A tryptophan on a β-strand, with a phenylalanine in the loop beside it, marks the site on this target, a DUF2690 domain-containing protein from Streptomyces. The binder is a helical miniprotein of 71 residues. Every complex described here is a computer model, so the binding outcomes are forecasts, not measurements.

Target sequence: MMSNRRPGGALAAGLIAAAATSAFSHPAQAAPEAAPKAPAQAPVTCYATSCHGLDPIETHCVDDAVTIDDATLDGRIVRLRYSAECRAAWAQLWFGKPDDRAYVRTEEDGHLVAVTSVTVRPWDGNSVYTPMVNDKDLKAKACLELPPDSDTACTIFY

Starting binder: MKTFQELFLEIMQLGKRPDPEAREAALEIIAELMARDLTKEERDSLGMLLEQIDRENGTTVLSAEFERLRQ

Predicted complex (target, then binder):
């Protein structure tokens, strides 16, 4: 049977080191402040910027995810999901109807940085979720948007 | 009588609270829902929510009761 989870076209990033010149002097400070979790499973496969566009299930970011906030509109519920181990966020939408949209957007100092989204299809189950966005040193919120008038409800920023 | 979606949302809100009263209220709603003739999708959705709440709270209490009632 088809899963009610739908990755938004995320692909595993190919690691061709030749394109990754070490031009930045930013040290990658890997200091995730993960809350204690039950059993450790497979390690996460992305962190911060490398999580963008990836599936929170395939990367194992879902394993330590918490729900920061939710918002409701006309029977739909959107949740802002966050993984401290991945420093990444995504939106989960419950009870969407076909053509409803969920998205997560990040901002830095009030300016848009990134958006990922998912649109509910007739064959989706009770929930759908977006690809991840980087949320390291950014603020993310999750939103739902209903056709045709684009009525919108959003969570707080985290 | 509240709908599945309304009770699902109530459980979700109770799951944010760490106190035993919220946990007991959630358990009562789980019992009410499991006494209904839920569809497979409703049952799967409920199971997913309870697992997420328990994982966030570092416990297995809600999931264990769900499984007991499902037997």
């Amino acid at each position: 049977m088809m899963s009610n989870r739908r990755p938004g076209g995320a692909l595993a990033a190919g690691l061709i080191a030749a394109a990754a010149t070490s031009a930045f002097s930013h040290p990658a400070q890997a200091a995730p402040e993960a809350a204690p979790k039950a059993p450790a499973q497979a390690p996460v496969t992305c962190y911060a910027t490398s999580c963008h566009g990836l599936d929170p299930i395939e990367t194992h970011c879902v394993d330590d995810a918490v729900t920061i906030d939710d918002a409701t509109l006309d029977g739909r519920i959107v949740r802002l999901r966050y993984s401290a181990e991945c420093r990444a966020a995504w939106a989960q939408l419950w009870f969407g109807k076909p053509d409803d949209r969920a998205y997560v957007r990040t901002e830095e100092d009030g300016h848009l940085v990134a958006v990922t989204s998912v649109t509910v299809r007739p064959w989706d189950g009770n929930s759908v979720y977006t690809p991840m966005v980087n949320d390291k040193d950014l603020k993310a919120k999750a939103c739902l948007e209903l056709p045709p008038d684009s009525d919108t409800a959003c969570t707080i920023f985290y | 009588m509240k709908t599945f979606q309304e009770l699902f949302l109530e459980i979700m809100q109770l799951g944010k609270r760490p106190d035993p009263e919220a946990r007991e209220a959630a358990l009562e709603i789980i019992a009410e829902l499991m006494a209904r003739d839920l569809t497979k999708e409703e049952r799967d959705s409920l199971g997913m929510l309870l697992e997420q709440i328990d994982r966030e709270n570092g416990t297995t209490v809600l999931s264990a009761e769900f499984e007991r009632l499902r037997q």

The binder's helix 1 lies against that aromatic pair, target Trp94 and Phe95, and extends past Ile77 to Asp70. Its helix 3 runs from the target's Asn126 loop across Trp94 to Arg79, Arg81 and Thr67. Each variant is built on the current lead, the best design so far, and compared with it.

We begin with R55Q in helix 3, where the binder's arginine only grazes target Asp63. Relative to the starting design, the swap is predicted to give an equivalent binder, and it is not kept. Gln55 hydrogen-bonds to the backbone of target Asp63 and Ala65, but such bonds at the rim may be worth little more than the bonds to water they replace.

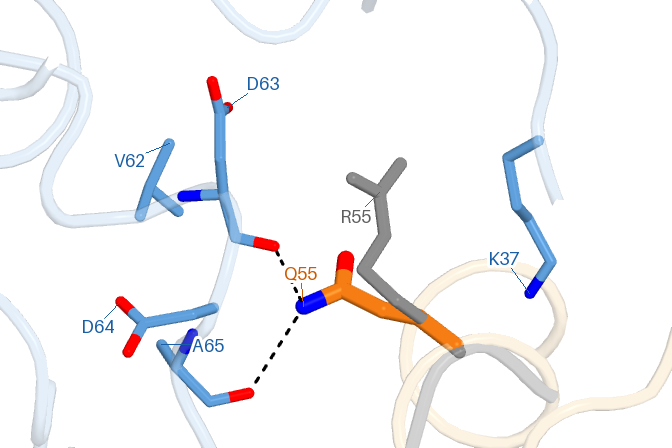
R55Q near target Asp63 and Ala65, with the old side chain in gray, the new one in orange and target residues in blue. These views use one predicted model apiece and draw its polar contacts as dashes; the discussion ignores those that don't recur across predictions.

F8W enlarges the helix 1 ring that rests on target Trp94 and Phe95. The computed call is a large loss. The variant has no reliable docked position, perhaps because the bulkier indole does not fit where the phenyl ring sits.

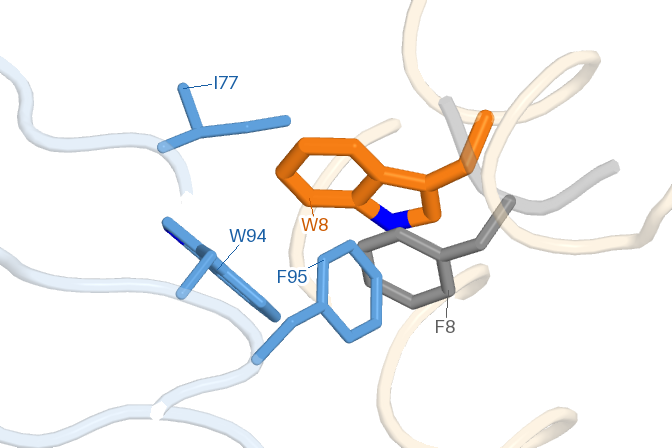
F8W with target Ile77, Trp94 and Phe95.

Next door, L9F replaces a leucine lying against target Thr72 and Ile77. Predicted binding is essentially unchanged, and the lead stays. Phe9 keeps both neighbors and reaches target Asp70, while binder Met12 gains target Trp94. Binder Glu41 loses its contacts with the target's Asn126 loop, however, so gains and losses may cancel.

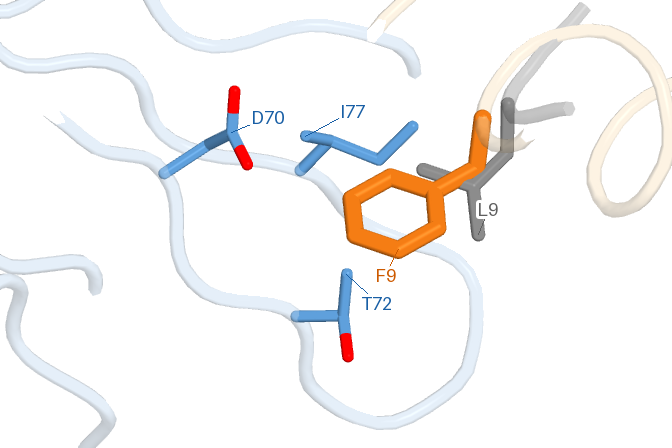
L9F with target Asp70, Thr72 and Ile77.

F8L removes the ring from target Trp94 and Phe95, and E42K reverses a charge that only brushes target Asn126. If both are introduced, the predicted verdict is severe impairment. Leu8 still meets both aromatics and Lys42 stays marginal, but the binder shifts and its Phe4, Leu9 and Met12 lose contacts. Leucine may fill the space poorly, though the swaps cannot be separated.

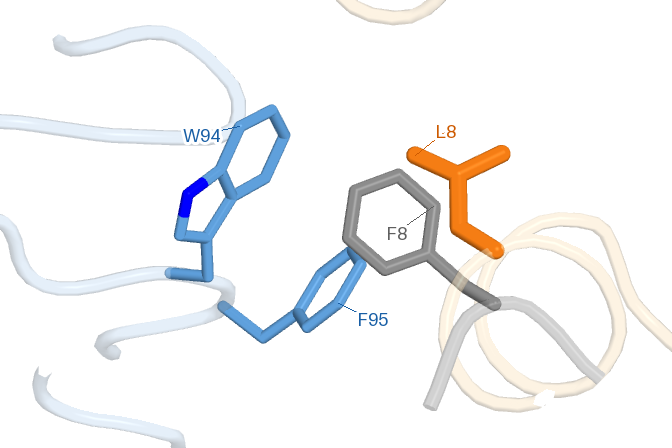
F8L with target Trp94 and Phe95.

Q5D changes a helix 1 glutamine that leans on target Phe95. Under this swap, modeled binding is far worse. No dependable complex emerges, plausibly because a short, charged side chain is costly to bury beside a nonpolar ring.

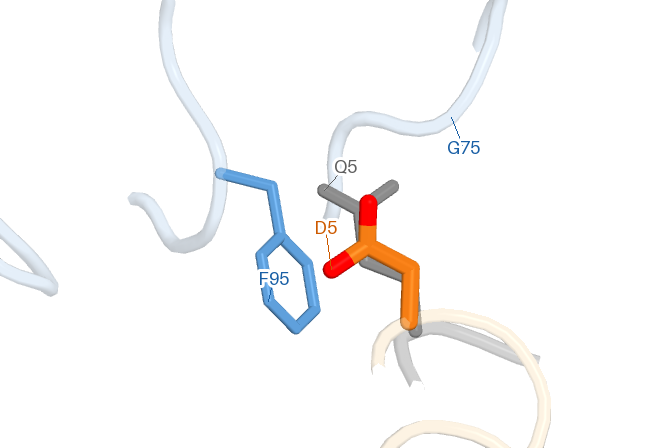
Q5D with target Gly75 and Phe95.

E41Q and S45A alter helix 3. Binder Glu41 touches target Gly125 and Asn126 and bonds to the latter's backbone, while Ser45 touches target Trp94 and bonds to Asn126. Once both swaps are made, the predicted interaction is strengthened, and this variant becomes the current lead. Gln41 hydrogen-bonds to Asn126 through both backbone and side chain, and Ala45 nestles against target Phe95 and Asn126. Binder Met12 and Leu49 gain Trp94, although Phe4 leaves Phe95. A neutral amide and a small methyl group may together seat the helix more snugly.

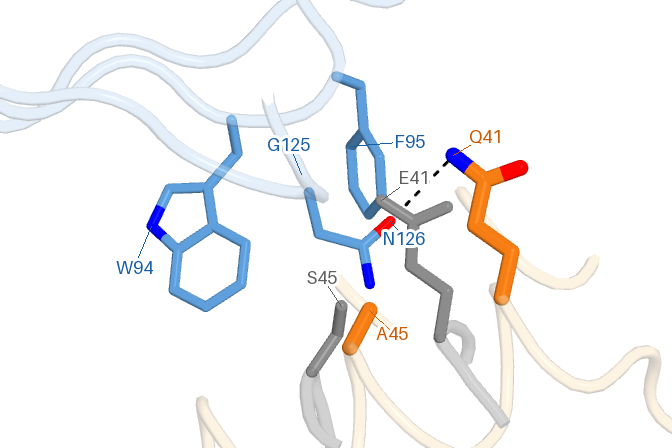
E41Q and S45A with target Trp94, Phe95, Gly125 and Asn126.

F8H changes the ring that now contacts target Ile77, Trp94 and Phe95. Relative to the current lead, it makes a much poorer binder in the prediction. The model finds no convincing placement. Histidine is aromatic but smaller and polar, which probably suits this greasy patch badly.

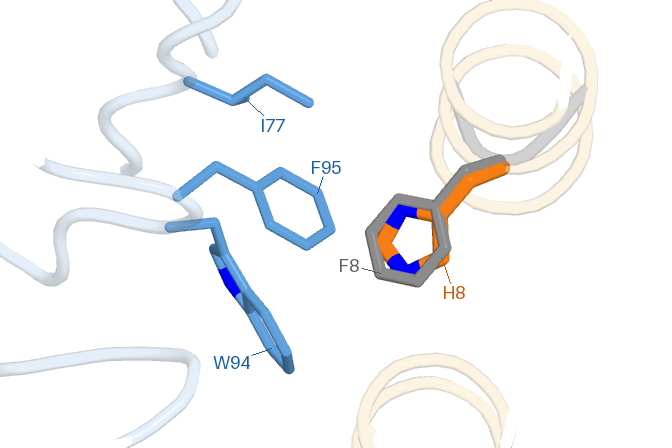
F8H overlaid on the earlier design's pose, with target Ile77, Trp94 and Phe95.

A45S restores serine where alanine meets target Phe95 and Asn126. With it comes Q52E, at a glutamine that bonds to target Arg79 and Gln92 and rests on Arg81. The predicted call is a heavy loss. Glu52 forms salt bridges with both arginines and Ser45 adds target Trp94, but the bond to Gln92 goes, as does one between binder Gln41 and target Asn126. The new charge pairs may not repay the cost of shedding water, though serine could share the blame.

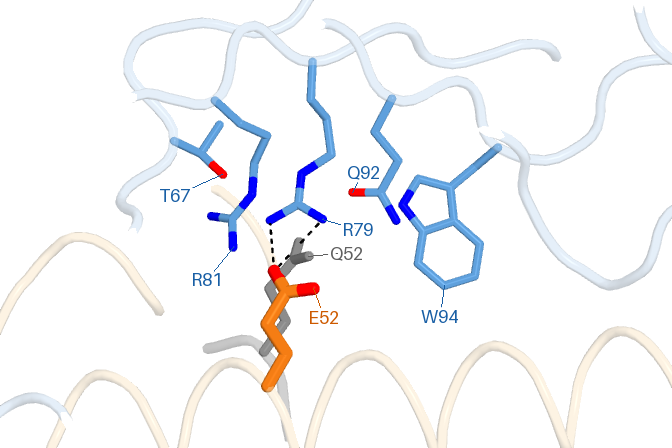
Q52E with target Arg79, Arg81 and Gln92.

A26M lies in helix 2, where the alanine has no lasting contact with the target. Computed binding improves, and the swap is carried forward. Met26 makes no lasting contact either, so the interface does not explain the gain. Better packing within the binder is one possibility.

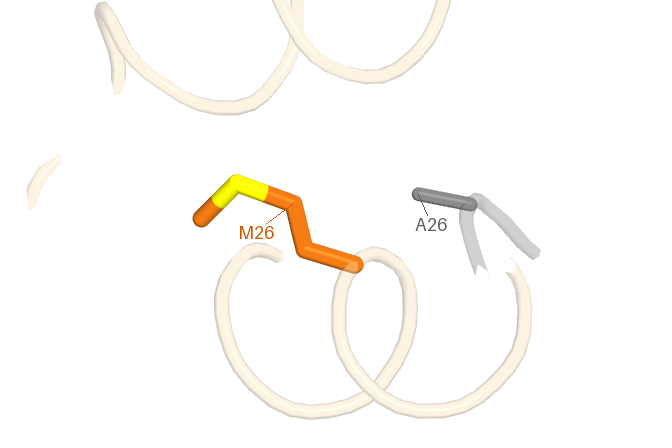
A26M, with no target residue near enough to draw.

F8V, L49I and E56Y come together. Binder Phe8 sits on the aromatic pair, and Leu49 skims target Arg79 and Trp94. Glu56 touches target Val66, bonds to Thr67 and pairs with Arg81. If all three are introduced, the expected verdict is major impairment. No trustworthy complex forms. Losing either the ring or the salt bridge could account for that.

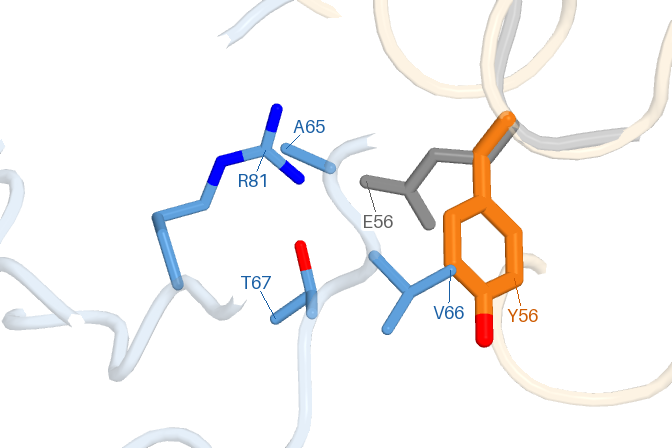
E56Y overlaid on the earlier design's pose, with target Val66, Thr67 and Arg81.

L9I reshapes the leucine on target Thr72 and Ile77, Q13E charges a glutamine bonded to target Asp70, and E51I changes a residue with no regular target partner. Under these swaps, predicted binding is much worse. The binder shifts, Ile9 keeps only Ile77, and Ile51 remains uninvolved. Glu13 puts a negative charge beside Asp70, making repulsion a likely contributor.

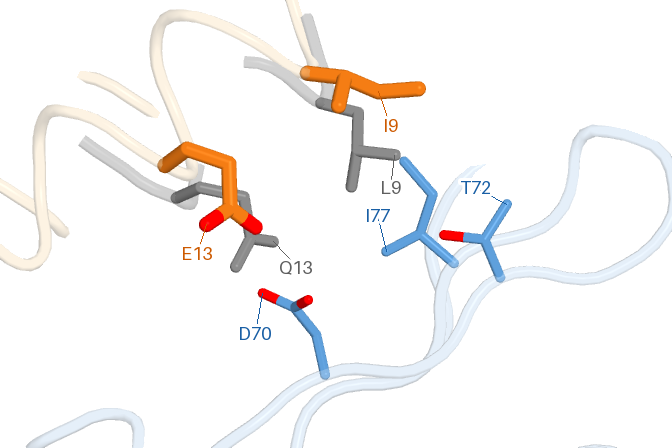
L9I and Q13E with target Asp70, Thr72 and Ile77.

Q5I replaces a glutamine that now touches target Gly75 and bonds to its backbone. K40D and L50A accompany it, at positions without persistent target contacts. Once these are made, the modeled interaction is strengthened, and all three enter the current lead. Binder Ile5 and Phe4 settle on target Phe95, and binder Asp44 bonds to target Asn126, while Glu56 gives up its bond to the target's Thr67 backbone. Nonpolar cover for Phe95 would fit the earlier aspartate result, but Ile5 cannot be credited alone.

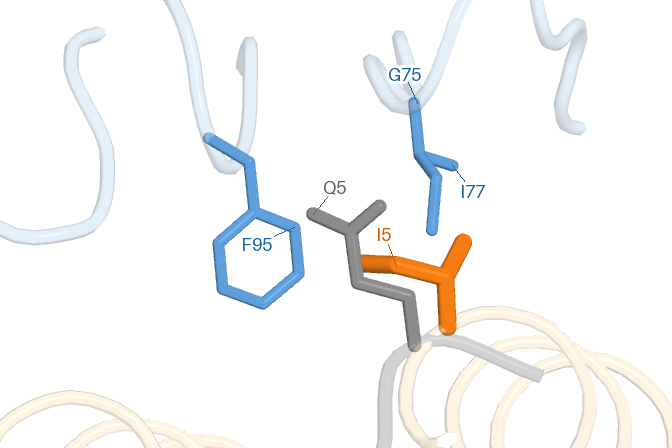
Q5I with target Gly75, Ile77 and Phe95.

L49E puts an acid in place of a leucine now resting on target Trp94. Relative to the current lead, it is expected to bind far more weakly. Glu49 forms a salt bridge with target Arg79, but the binder moves. Its Met12 and Gln52 lose hydrogen bonds to Arg79, and Glu56 loses its bond to target Thr67. The new pairing seems to disrupt more than it supplies.

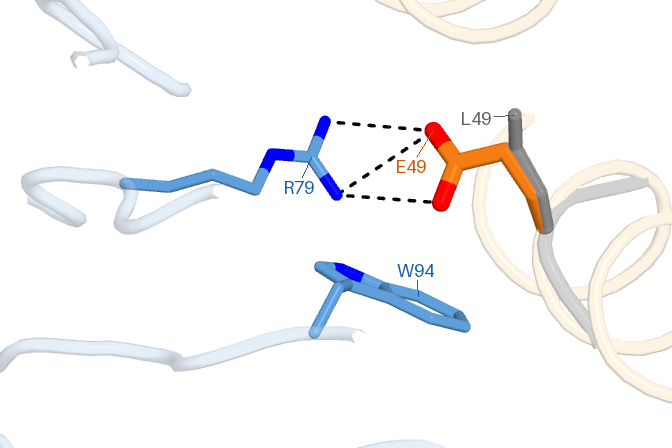
L49E with target Arg79 and Trp94, the old binder overlaid on the new pose.

F8L, Q41M and M48L change the ring on the aromatic pair, the glutamine bonded to target Asn126, and a methionine spanning target Trp94 and Asn126. The computed call is a large loss. Leu8 touches only target Phe95, Met41 keeps only its backbone bond, and Leu48 reaches only Trp94. Binder Phe4 also leaves Phe95. These reduced contacts may add up.

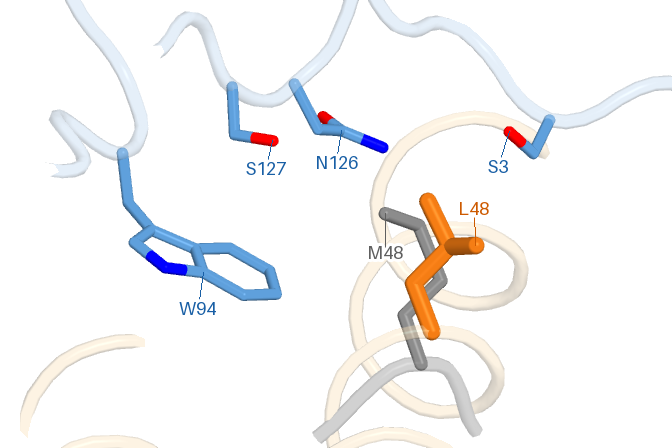
M48L with target Trp94, Asn126 and Ser127.

M12Y and M48I replace both methionines on target Trp94. Binder Met12 also contacts target Ile77 and Arg79, and Met48 reaches target Asn126. Predicted binding is greatly weakened, with no credible docked arrangement. A rigid ring and a branched side chain may follow this surface less well than flexible methionines, though either could be responsible.

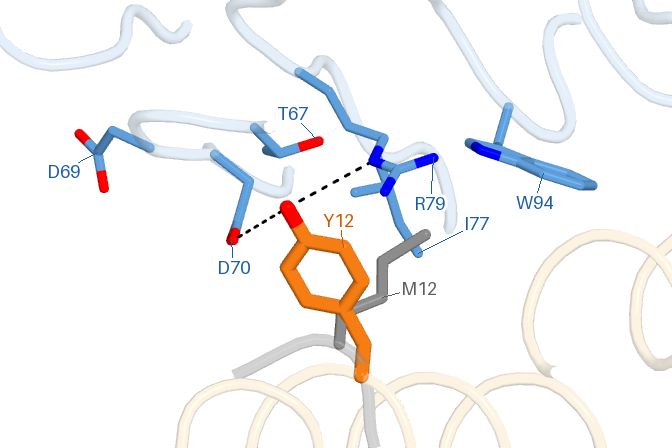
M12Y with target Ile77, Arg79 and Trp94.

M48A shortens the methionine on target Trp94 and Asn126, while E56K reverses the charge that engages target Thr67 and Arg81. If both are introduced, the modeled verdict is severe impairment. Ala48 retains only Trp94, and Lys56 merely skirts target Ala65 and Val66. The binder shifts, and its Asp44 loses target Asn126. Reduced packing and the missing salt bridge probably both matter.

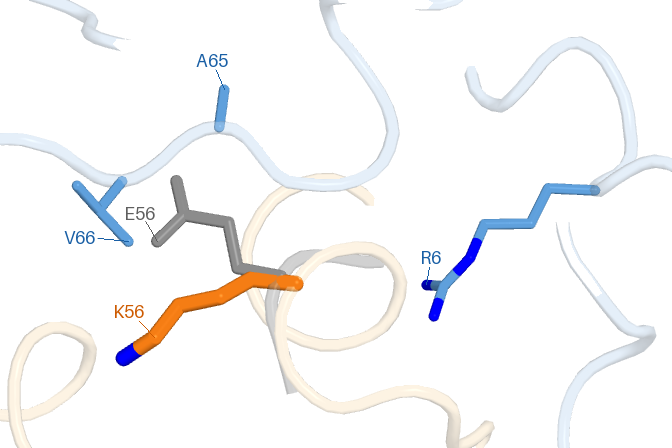
E56K with target Ala65 and Val66, the old binder overlaid on the new pose.

The best design overall carries Q5I, A26M, K40D, E41Q, S45A and L50A. It is predicted to bind far better than the starting design, with a confidently modeled interface.

Final binder: MKTFIELFLEIMQLGKRPDPEAREAMLEIIAELMARDLTDQERDALGMLAEQIDRENGTTVLSAEFERLRQ

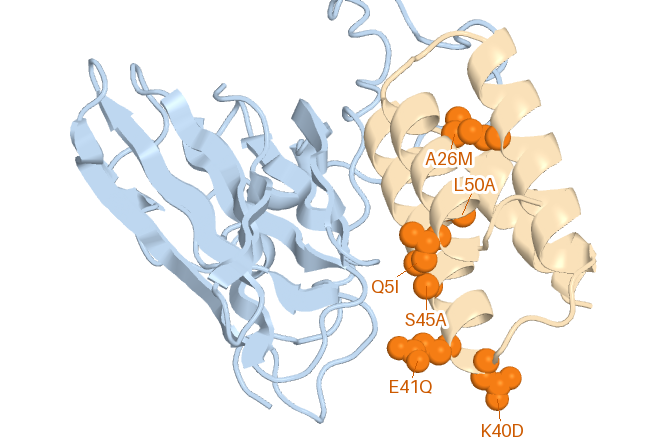
The final complex, with the target in pale blue, the binder in pale orange and side chains that differ from the start as orange spheres.

For this target, the predictions favor a fitted nonpolar surface over its Trp94, Phe95 and Ile77. On the binder, that means phenylalanine at position 8, where every variant with a replacement fares far worse, supported by Phe4, Ile5, Met12, Ala45, Met48 and Leu49. Position 9 accepts leucine or phenylalanine. Around this core, the favored polar pairings are binder Gln41 and Asp44 with target Asn126, Gln13 and Lys16 with target Asp70, Gln52 with target Arg79 and Gln92, and Glu56 with target Thr67 and Arg81.

The predictions argue against acids at binder positions 5 and 49. With less certainty, because those swaps come in combinations, they also argue against acids at 13 and 52, replacing the methionines at 12 and 48, and giving up Glu56. An added salt bridge is no assurance of a predicted gain here if it displaces existing packing and hydrogen bonds.